# Side-chain swaps in a nanobody against a tetratricopeptide repeat protein

The target, a tetratricopeptide repeat protein from the Bacteroidota/Chlorobiota group: MQNTRLEQLKQYLLNEPDDSFLKYAIATEYIKLDQLDEALNYFTELVTTDENYVGTYYHLGKLYEKLSKKDDAEATYKKGLMIARKAGKMHAAAELQQALNSVLGLDYEDD

The starting nanobody, numbered sequentially along its chain: QVQLVESGGGLVQAGDSLRLSCAASGLTFSNSAMGWFRQAPGREREFVASISDDGTTSYGTDSVKGRFAISRDNAKNTMYLQMNSLKPEDTAVYYCAAIIQSPGFIPDLYWGQGTQVTVSS

Folding the sequences together gives this model.
């Protein structure tokens, strides 16, 4: 099995079950393993307990798109965009804006 | 490629302070969440602290929360761990870790090589 990193991260989380960094790390390992429902569980818990964890919103939105849940993806990107702008994270905000435009069908090449 | 390099470890006495640094390269640091872990001899690696890209912090145990402070300097691509009131139980190899969330990278967790902290009684 090529998921030894995942098992280590889960052991760390047992010692600090509410840590946002560990939840994020576990969710990204599940994405790499294509276990999307497990990744969704960790990301949705993360935004519930730590809504200011800006890095979550991009990947959660992309996960919703993979699951054909475009309305949830749009809502996720909009929330993440608001949080990123409030925090002054302009690079993250730009990435979220692009993702939002794409899911809304507003994605045009610059001419 | 992604590189995380810890420094600032050493031998100190109980009650002393020590500041660890983690210099990062090969990633967009301002968009990365960072963390510190430690591993004492014969024990499992444990979570110490994390800091999000927006500066929100989390700590692994109550004794760490009162004594350790994690911070970041995005201009220097560096994360820090200020360790105060050190105890022999803090003796460990300290590792930094990073989560990369940029669209140009596969979501992943990256580790440094570690720096030794030894606290004598």
């Amino acid at each position: 099995m090529q998921n030894t990193r995942l098992e280590q991260l889960k052991q760390y989380l047992l010692n600090e079950p509410d840590d946002s960094f560990l939840k994020y790390a576990i969710a990204t390992e599940y994405i790499k393993l294509d276990q999307l429902d497990e990744a969704l569980n960790y990301f949705t818990e993360l935004v519930t307990t730590d809504e200011n964890y800006v890095g979550t919103y991009y990947h959660l939105g992309k996960l919703y798109e993979k699951l054909s849940k475009k309305d949830d993806a749009e809502a996720t990107y909009k929330k993440g965009l608001m949080i990123a702008r409030k925090a002054g994270k302009m690079h993250a905000a730009a990435e979220l804006q692009q993702a939002l435009n794409s899911v809304l069908g507003l994605d045009y090449e610059d001419d | 490629q992604v590189q995380l390099v810890e420094s600032g470890g050493g031998l100190v006495q109980a009650g002393d302070s020590l500041r660890l640094s983690c210099a990062a390269s090969g990633l967009t640091f301002s968009n990365s969440a960072m963390g510190w872990f430690r591993q004492a001899p014969g024990r499992e690696r444990e979570f110490v602290a994390s800091i999000s890209d927006d500066g929100t912090t989390s700590y692994g145990t109550d004794s760490v929360k009162g004594r350790f402070a994690i911070s970041r300097d995005n201009a220097k691509n560096t994360m820090y761990l200020q360790m105060n009131s050190l105890k022999p139980e803090d003796t460990a190899v300290y590792y930094c870790a990073a989560i990369i969330q940029s669209p140009g990278f596969i979501p992943d967790l990256y580790w440094g090589q570690g720096t030794q902290v030894t606290v004598s009684s």

All structures and changes in binding described here are computed predictions, and none has been checked by experiment.

1. When T28S+I99R is applied to the starting nanobody, contact with the target should weaken. The swaps remove a methyl group in CDR1 and replace a branched hydrocarbon in CDR3 with a long, positively charged side chain. Neither design can be placed reliably on the target, so there are no contacts to explain the decline. The starting sequence remains the best design so far.

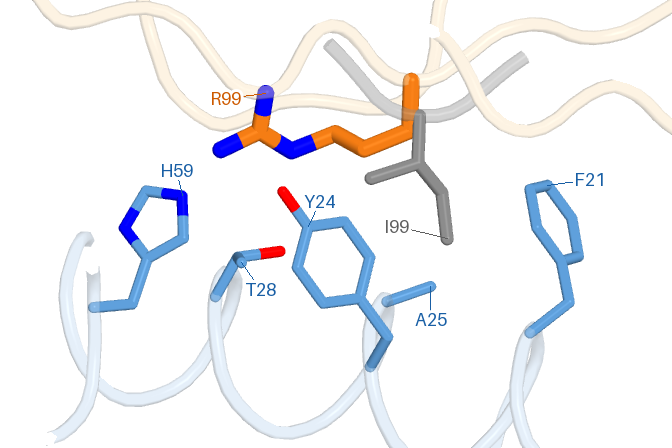
The I99R swap near target Phe21, Tyr24 and Ala25, with the old side chain in gray, the new one in orange and target residues in blue. Only one of the repeated predictions is pictured each time, with dashes for its possible hydrogen bonds; only those that persist from model to model count as bonds in the text.

2. If the binder undergoes D53W+Q101L, its complex with the target is predicted to form far more readily. A well-defined binding mode now appears. In CDR2, Trp53 lies against target Asn52 and Tyr53. In CDR3, Leu101 settles among target Tyr24, Tyr53, Gly55 and His59, with a backbone hydrogen bond to the histidine. Replacing polar side chains with hydrophobic ones plausibly lets the binder cover this aromatic surface, although neither swap can be credited alone. Both are carried forward.

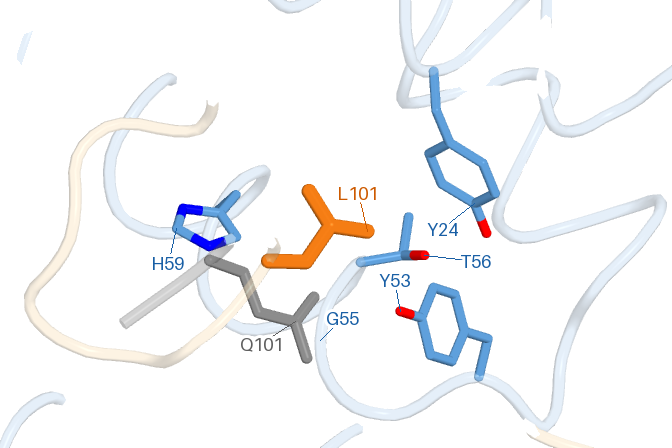
The Q101L swap among target Tyr24, Tyr53, Gly55, Thr56 and His59.

3. As a result of S102D, predicted affinity toward the target rises. Ser102 in CDR3 makes a backbone hydrogen bond to target His59, whereas the aspartate only grazes that residue. The contacts therefore do not account for the gain. Asp102 joins the best design so far.

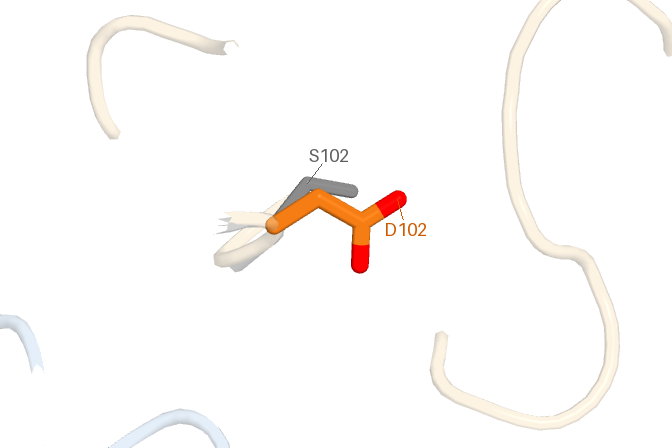
The S102D swap, with no target residue near enough to be drawn.

4. Grafting I99W+D102L onto the best design so far is expected to loosen its grip greatly. Binder Ile99 normally rests against target Phe21, Tyr24 and Ala25, while Asp102 has only a glancing contact with target His59. With the swaps, the candidate has no dependable placement. The bulky indole may overfill the space that isoleucine occupies, but losing the favorable aspartate could also contribute. Neither swap is kept.

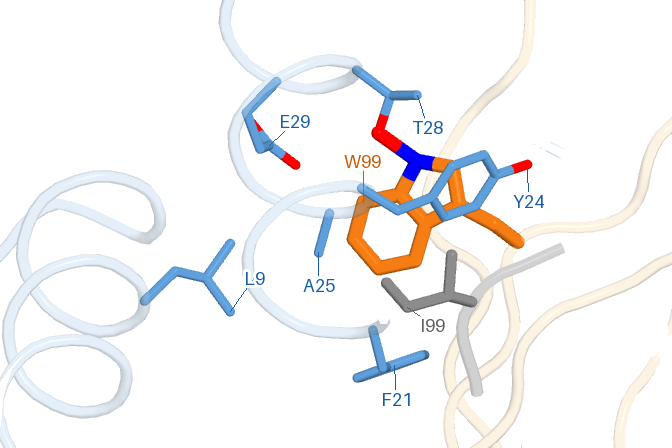
The I99W swap with target Leu9, Phe21, Tyr24, Ala25, Thr28 and Glu29.

5. When L101F is applied, contact with the target should weaken sharply. The phenylalanine still meets target Gly55, but it exchanges Tyr24, Tyr53 and His59 for Tyr58 and Ala92, and the backbone hydrogen bond to His59 disappears. Binder Asn31 also loses its backbone hydrogen bond to target Tyr53, although binder Ser52 gains a contact there. The rigid ring apparently fits the leucine's site poorly, which suggests that shape matters here as well as hydrophobicity. Leu101 stays.

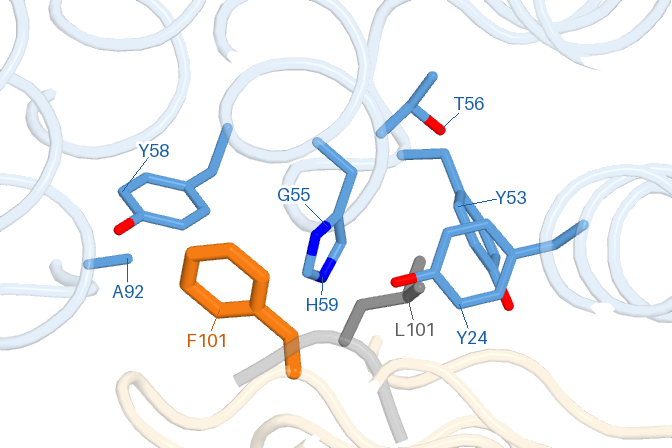
The L101F swap with target Tyr24, Tyr53, Gly55, Tyr58, His59 and Ala92.

6. If the binder undergoes S50D, the complex is predicted to form less readily. Ser50 in CDR2 hydrogen-bonds to target Asp19 and touches target Phe21. An aspartate keeps the ring contact but puts a negative charge beside Asp19, probably turning an attraction into a repulsion. The disturbance extends to other loops, as binder Asn31 loses its backbone bond to target Tyr53 and binder Leu101 lets go of target His59. Ser50 is retained.

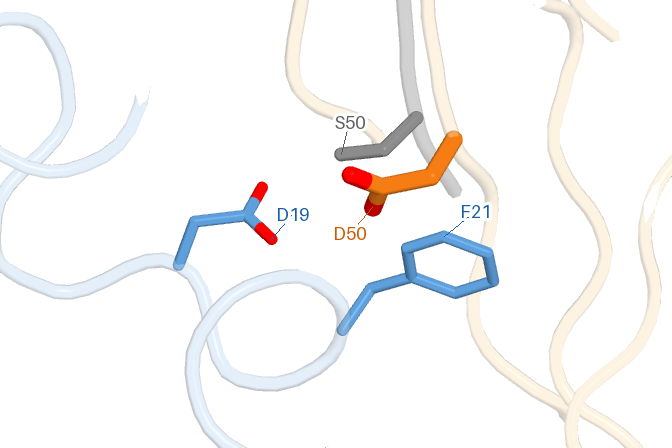
The S50D swap beside target Asp19 and Phe21.

7. As a result of L101P, predicted affinity is essentially neither gained nor lost. Proline keeps the contact with target Gly55 and the backbone bond to His59, but gives up leucine's packing against Tyr24, Tyr53 and His59. Elsewhere, binder Phe37 reaches target Leu9, binder Trp111 reaches target Arg5, and binder Leu109 takes over from Ile99 at target Ala25. These gains may offset the smaller footprint at position 101. With no clear advantage to proline, the best design so far keeps leucine.

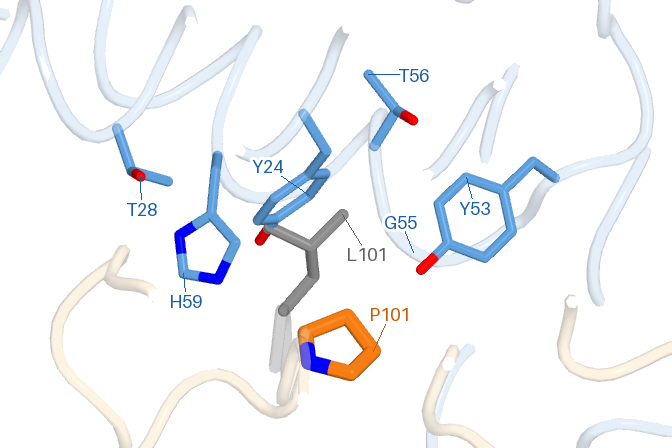
The L101P swap with target Tyr24, Tyr53, Gly55 and His59.

8. Grafting N31F+L109R onto the best design so far severely loosens its modelled grip. Asn31 in CDR1 has a backbone hydrogen bond to target Tyr53 and a hydrogen bond to Lys89, and Leu109 in CDR3 leans on target Phe21. The candidate cannot be positioned with any certainty. A phenyl side chain cannot replace the amide's hydrogen bonding, and arginine brings charge to a nonpolar contact, so either swap could be responsible. Both are dropped.

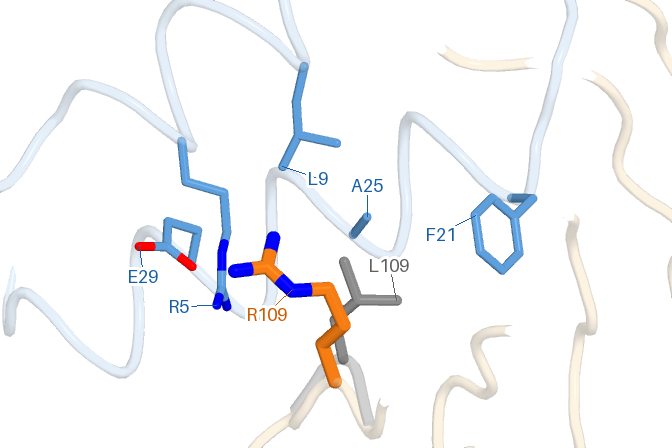
The L109R swap, laid onto the earlier design's pose, with target Arg5, Leu9, Phe21, Ala25 and Glu29.

9. When P103T is applied, binding to the target is expected to weaken. Threonine touches the same target residues as the CDR3 proline, Tyr58 and Glu95. Binder Trp53 slips away from target Asn52, while binder Phe37 and Leu109 pick up target Leu9 and Ala25, respectively. This exchange offers no clear explanation, though the proline ring may help hold the loop in a shape suited to binding. Pro103 stays.

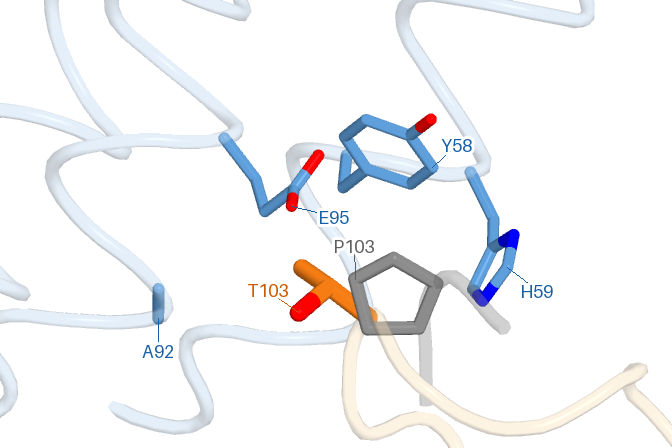
The P103T swap near target Tyr58, His59, Ala92 and Glu95.

10. If the binder undergoes A33L, the complex is predicted to form more readily. Ala33 in CDR1 scarcely reaches target Phe21 and Tyr53. The longer leucine presses against both and against Tyr24, and binder Trp53 gains a hydrogen bond to target Asp50. The added carbons probably fill space that alanine leaves empty among the aromatic rings. This candidate becomes the best design so far.

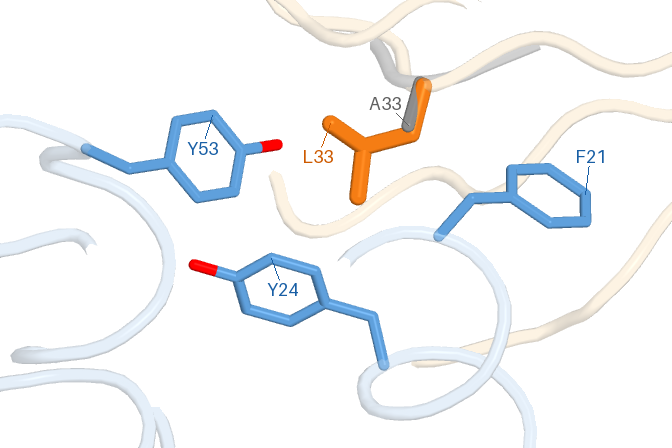
The A33L swap among target Phe21, Tyr24 and Tyr53.

11. As a result of W53D+L101M, computed affinity is lost. Binder Asp53 still touches target Tyr53 and forms a salt bridge with Lys89, but it lacks the tryptophan's contact with target Asn52 and hydrogen bond to Asp50. Met101 preserves the leucine's contacts and adds target Phe43, and binder Asp54 no longer sits close to the like-charged target Asp50. The missing indole may outweigh these apparent gains, or the flexible methionine may cost more to hold in place. Trp53 and Leu101 remain.

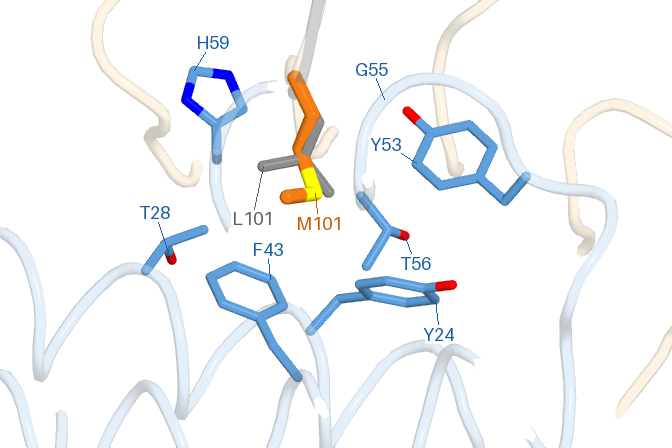
The L101M swap with target Tyr24, Phe43, Tyr53, Gly55 and His59.

12. Grafting S50V+P107S onto the best design so far is predicted to loosen its grip drastically. No reliable binding mode remains. Valine has no hydroxyl to continue the hydrogen bond from binder Ser50 to target Asp19. Serine, in turn, lacks the rigid nonpolar ring that Pro107 in CDR3 sets against target Thr28, Ile31 and His59. Either loss could undo the interface, and neither swap is carried forward.

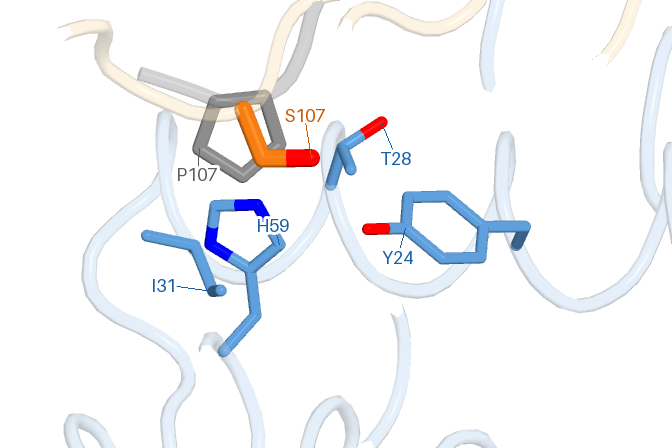
The P107S swap near target Tyr24, Thr28, Ile31 and His59.

13. When Y59L+G104R is applied, contact with the target should persist about unchanged. Position 59 in CDR2 only brushes target Glu16, whether it holds tyrosine or leucine, and position 104 in CDR3 makes no lasting contact as glycine or arginine. Binder Phe47 gains a contact with target Phe21, to no evident benefit. Both sites seem peripheral enough to tolerate quite different side chains. The best design so far is left as it is.

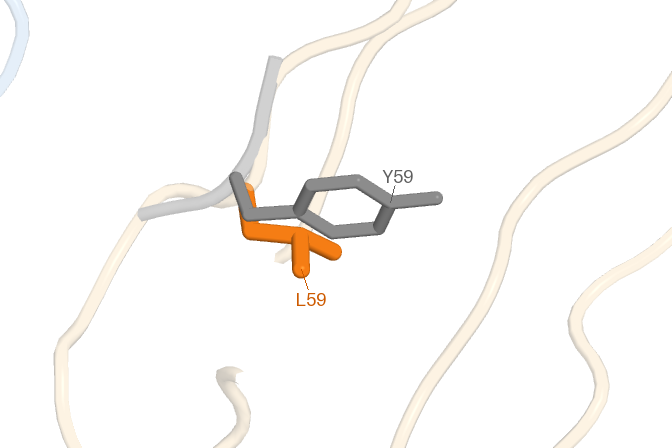
The Y59L swap, with no target residue within drawing range.

14. If the binder undergoes I99F+L109Q, the complex is expected to form far less readily. Phe99 keeps the isoleucine's contacts with target Phe21, Tyr24 and Ala25 and adds Thr28. Gln109 leaves target Phe21 for a hydrogen bond to Arg5, and the binder's framework Phe37 loses target Tyr12. The new bond may be poor compensation for lost nonpolar packing, or the larger ring at 99 may push the surfaces out of register. Both swaps are set aside.

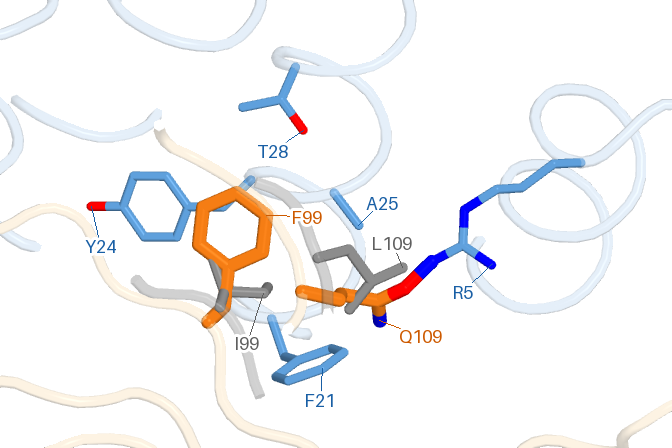
The I99F+L109Q swaps with target Arg5, Phe21, Tyr24, Ala25 and Thr28.

15. As a result of M34S, predicted affinity falls. Either residue at this CDR1 position has only marginal contact with target Phe21, and binder Leu33 even gains a contact with target Ser20, so the interface does not explain the loss. This methionine usually points into a nanobody's core, where a small polar replacement could leave the loop less well supported. Met34 is kept.

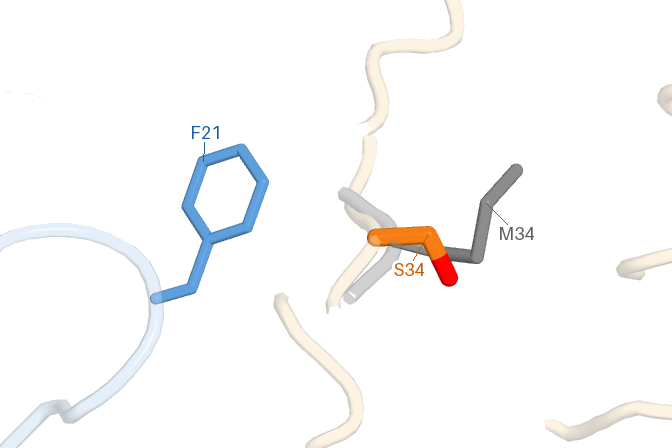
The M34S swap with target Phe21.

16. Grafting D108E onto the best design so far loosens its computed grip. Asp108 in CDR3 forms a salt bridge with target Lys32, whereas glutamate loses that pairing and merely skims target Thr28. The hydrogen bond from binder Trp53 to target Asp50 also goes. Since the charge is the same, the extra methylene probably carries the carboxylate out of position. Asp108 stays.

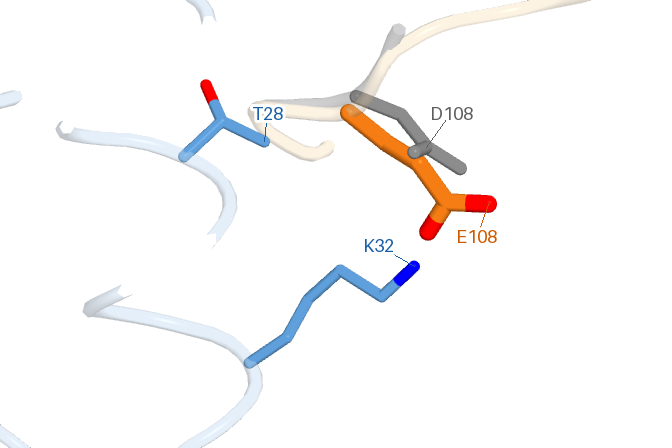
The D108E swap near target Thr28 and Lys32.

17. When L33Q+Y59A is applied, contact with the target should strengthen. Gln33 keeps the leucine's packing against target Phe21, Tyr24 and Tyr53 and adds a hydrogen bond to Asp50. Ala59 gives up the tyrosine's faint contact with target Glu16. Binder Leu101 now reaches target Phe43 and makes a backbone bond to Tyr53, while binder Ser58 parts from target Asp19. Glutamine's combination of reach and a polar tip is a plausible source of the gain, but its effect cannot be separated from that of Y59A. Both swaps are kept.

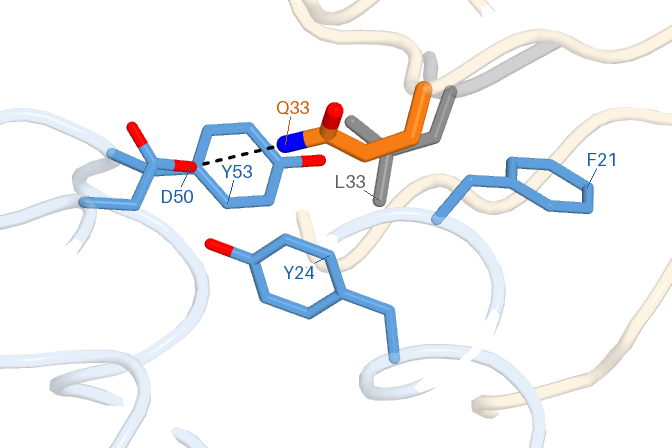
The L33Q swap with target Phe21, Tyr24, Asp50 and Tyr53.

Candidate 17 is the best design overall. It differs from the start by A33Q+D53W+Y59A+Q101L+S102D and is predicted to bind far better, through a confidently modelled interface.

Its sequence: QVQLVESGGGLVQAGDSLRLSCAASGLTFSNSQMGWFRQAPGREREFVASISWDGTTSAGTDSVKGRFAISRDNAKNTMYLQMNSLKPEDTAVYYCAAIILDPGFIPDLYWGQGTQVTVSS

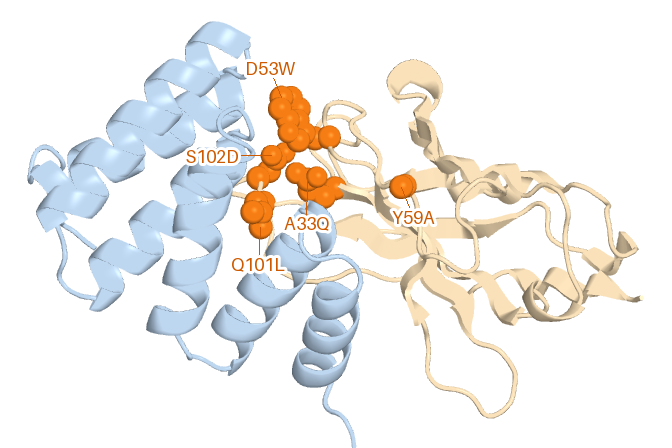
The whole final complex, with the target in pale blue, the binder in pale orange and the side chains that differ from the start as orange spheres.

The predictions favor a binder that covers the target's aromatic patch of Phe21, Tyr24 and Tyr53 with medium-sized, largely aliphatic side chains. Binder Ile99, Leu101 and Leu109 do this, together with position 33. There leucine improves on alanine, and glutamine, tested alongside Ala59, does better still and also bonds to target Asp50. Leu101 adds backbone hydrogen bonds to target Tyr53 and His59, although proline is tolerated in its place. Around this center, binder Trp53 covers target Asn52 and Tyr53, Pro103 and Pro107 rest on the target's helices, and framework Phe37 and Phe47 extend the packing to target Tyr12.

The favored polar contacts appear to need precise placement. Binder Ser50 offers a small hydroxyl to target Asp19, binder Asn31 bonds to target Tyr53 and Lys89, and the short carboxylate of binder Asp108 pairs with target Arg5 and Lys32. The binder's Asp102 and Met34 are each preferred to serine despite little direct contact, while its positions 59 and 104 look open to variation.

The predictions argue against phenylalanine at binder position 101, an acid at 50 facing target Asp19, a longer acid at 108 and threonine in place of Pro103. Aromatic or positively charged residues at 99, polar ones at 109, and the removal of Asn31, Trp53 or Pro107 also look best avoided, though that evidence comes only from paired swaps.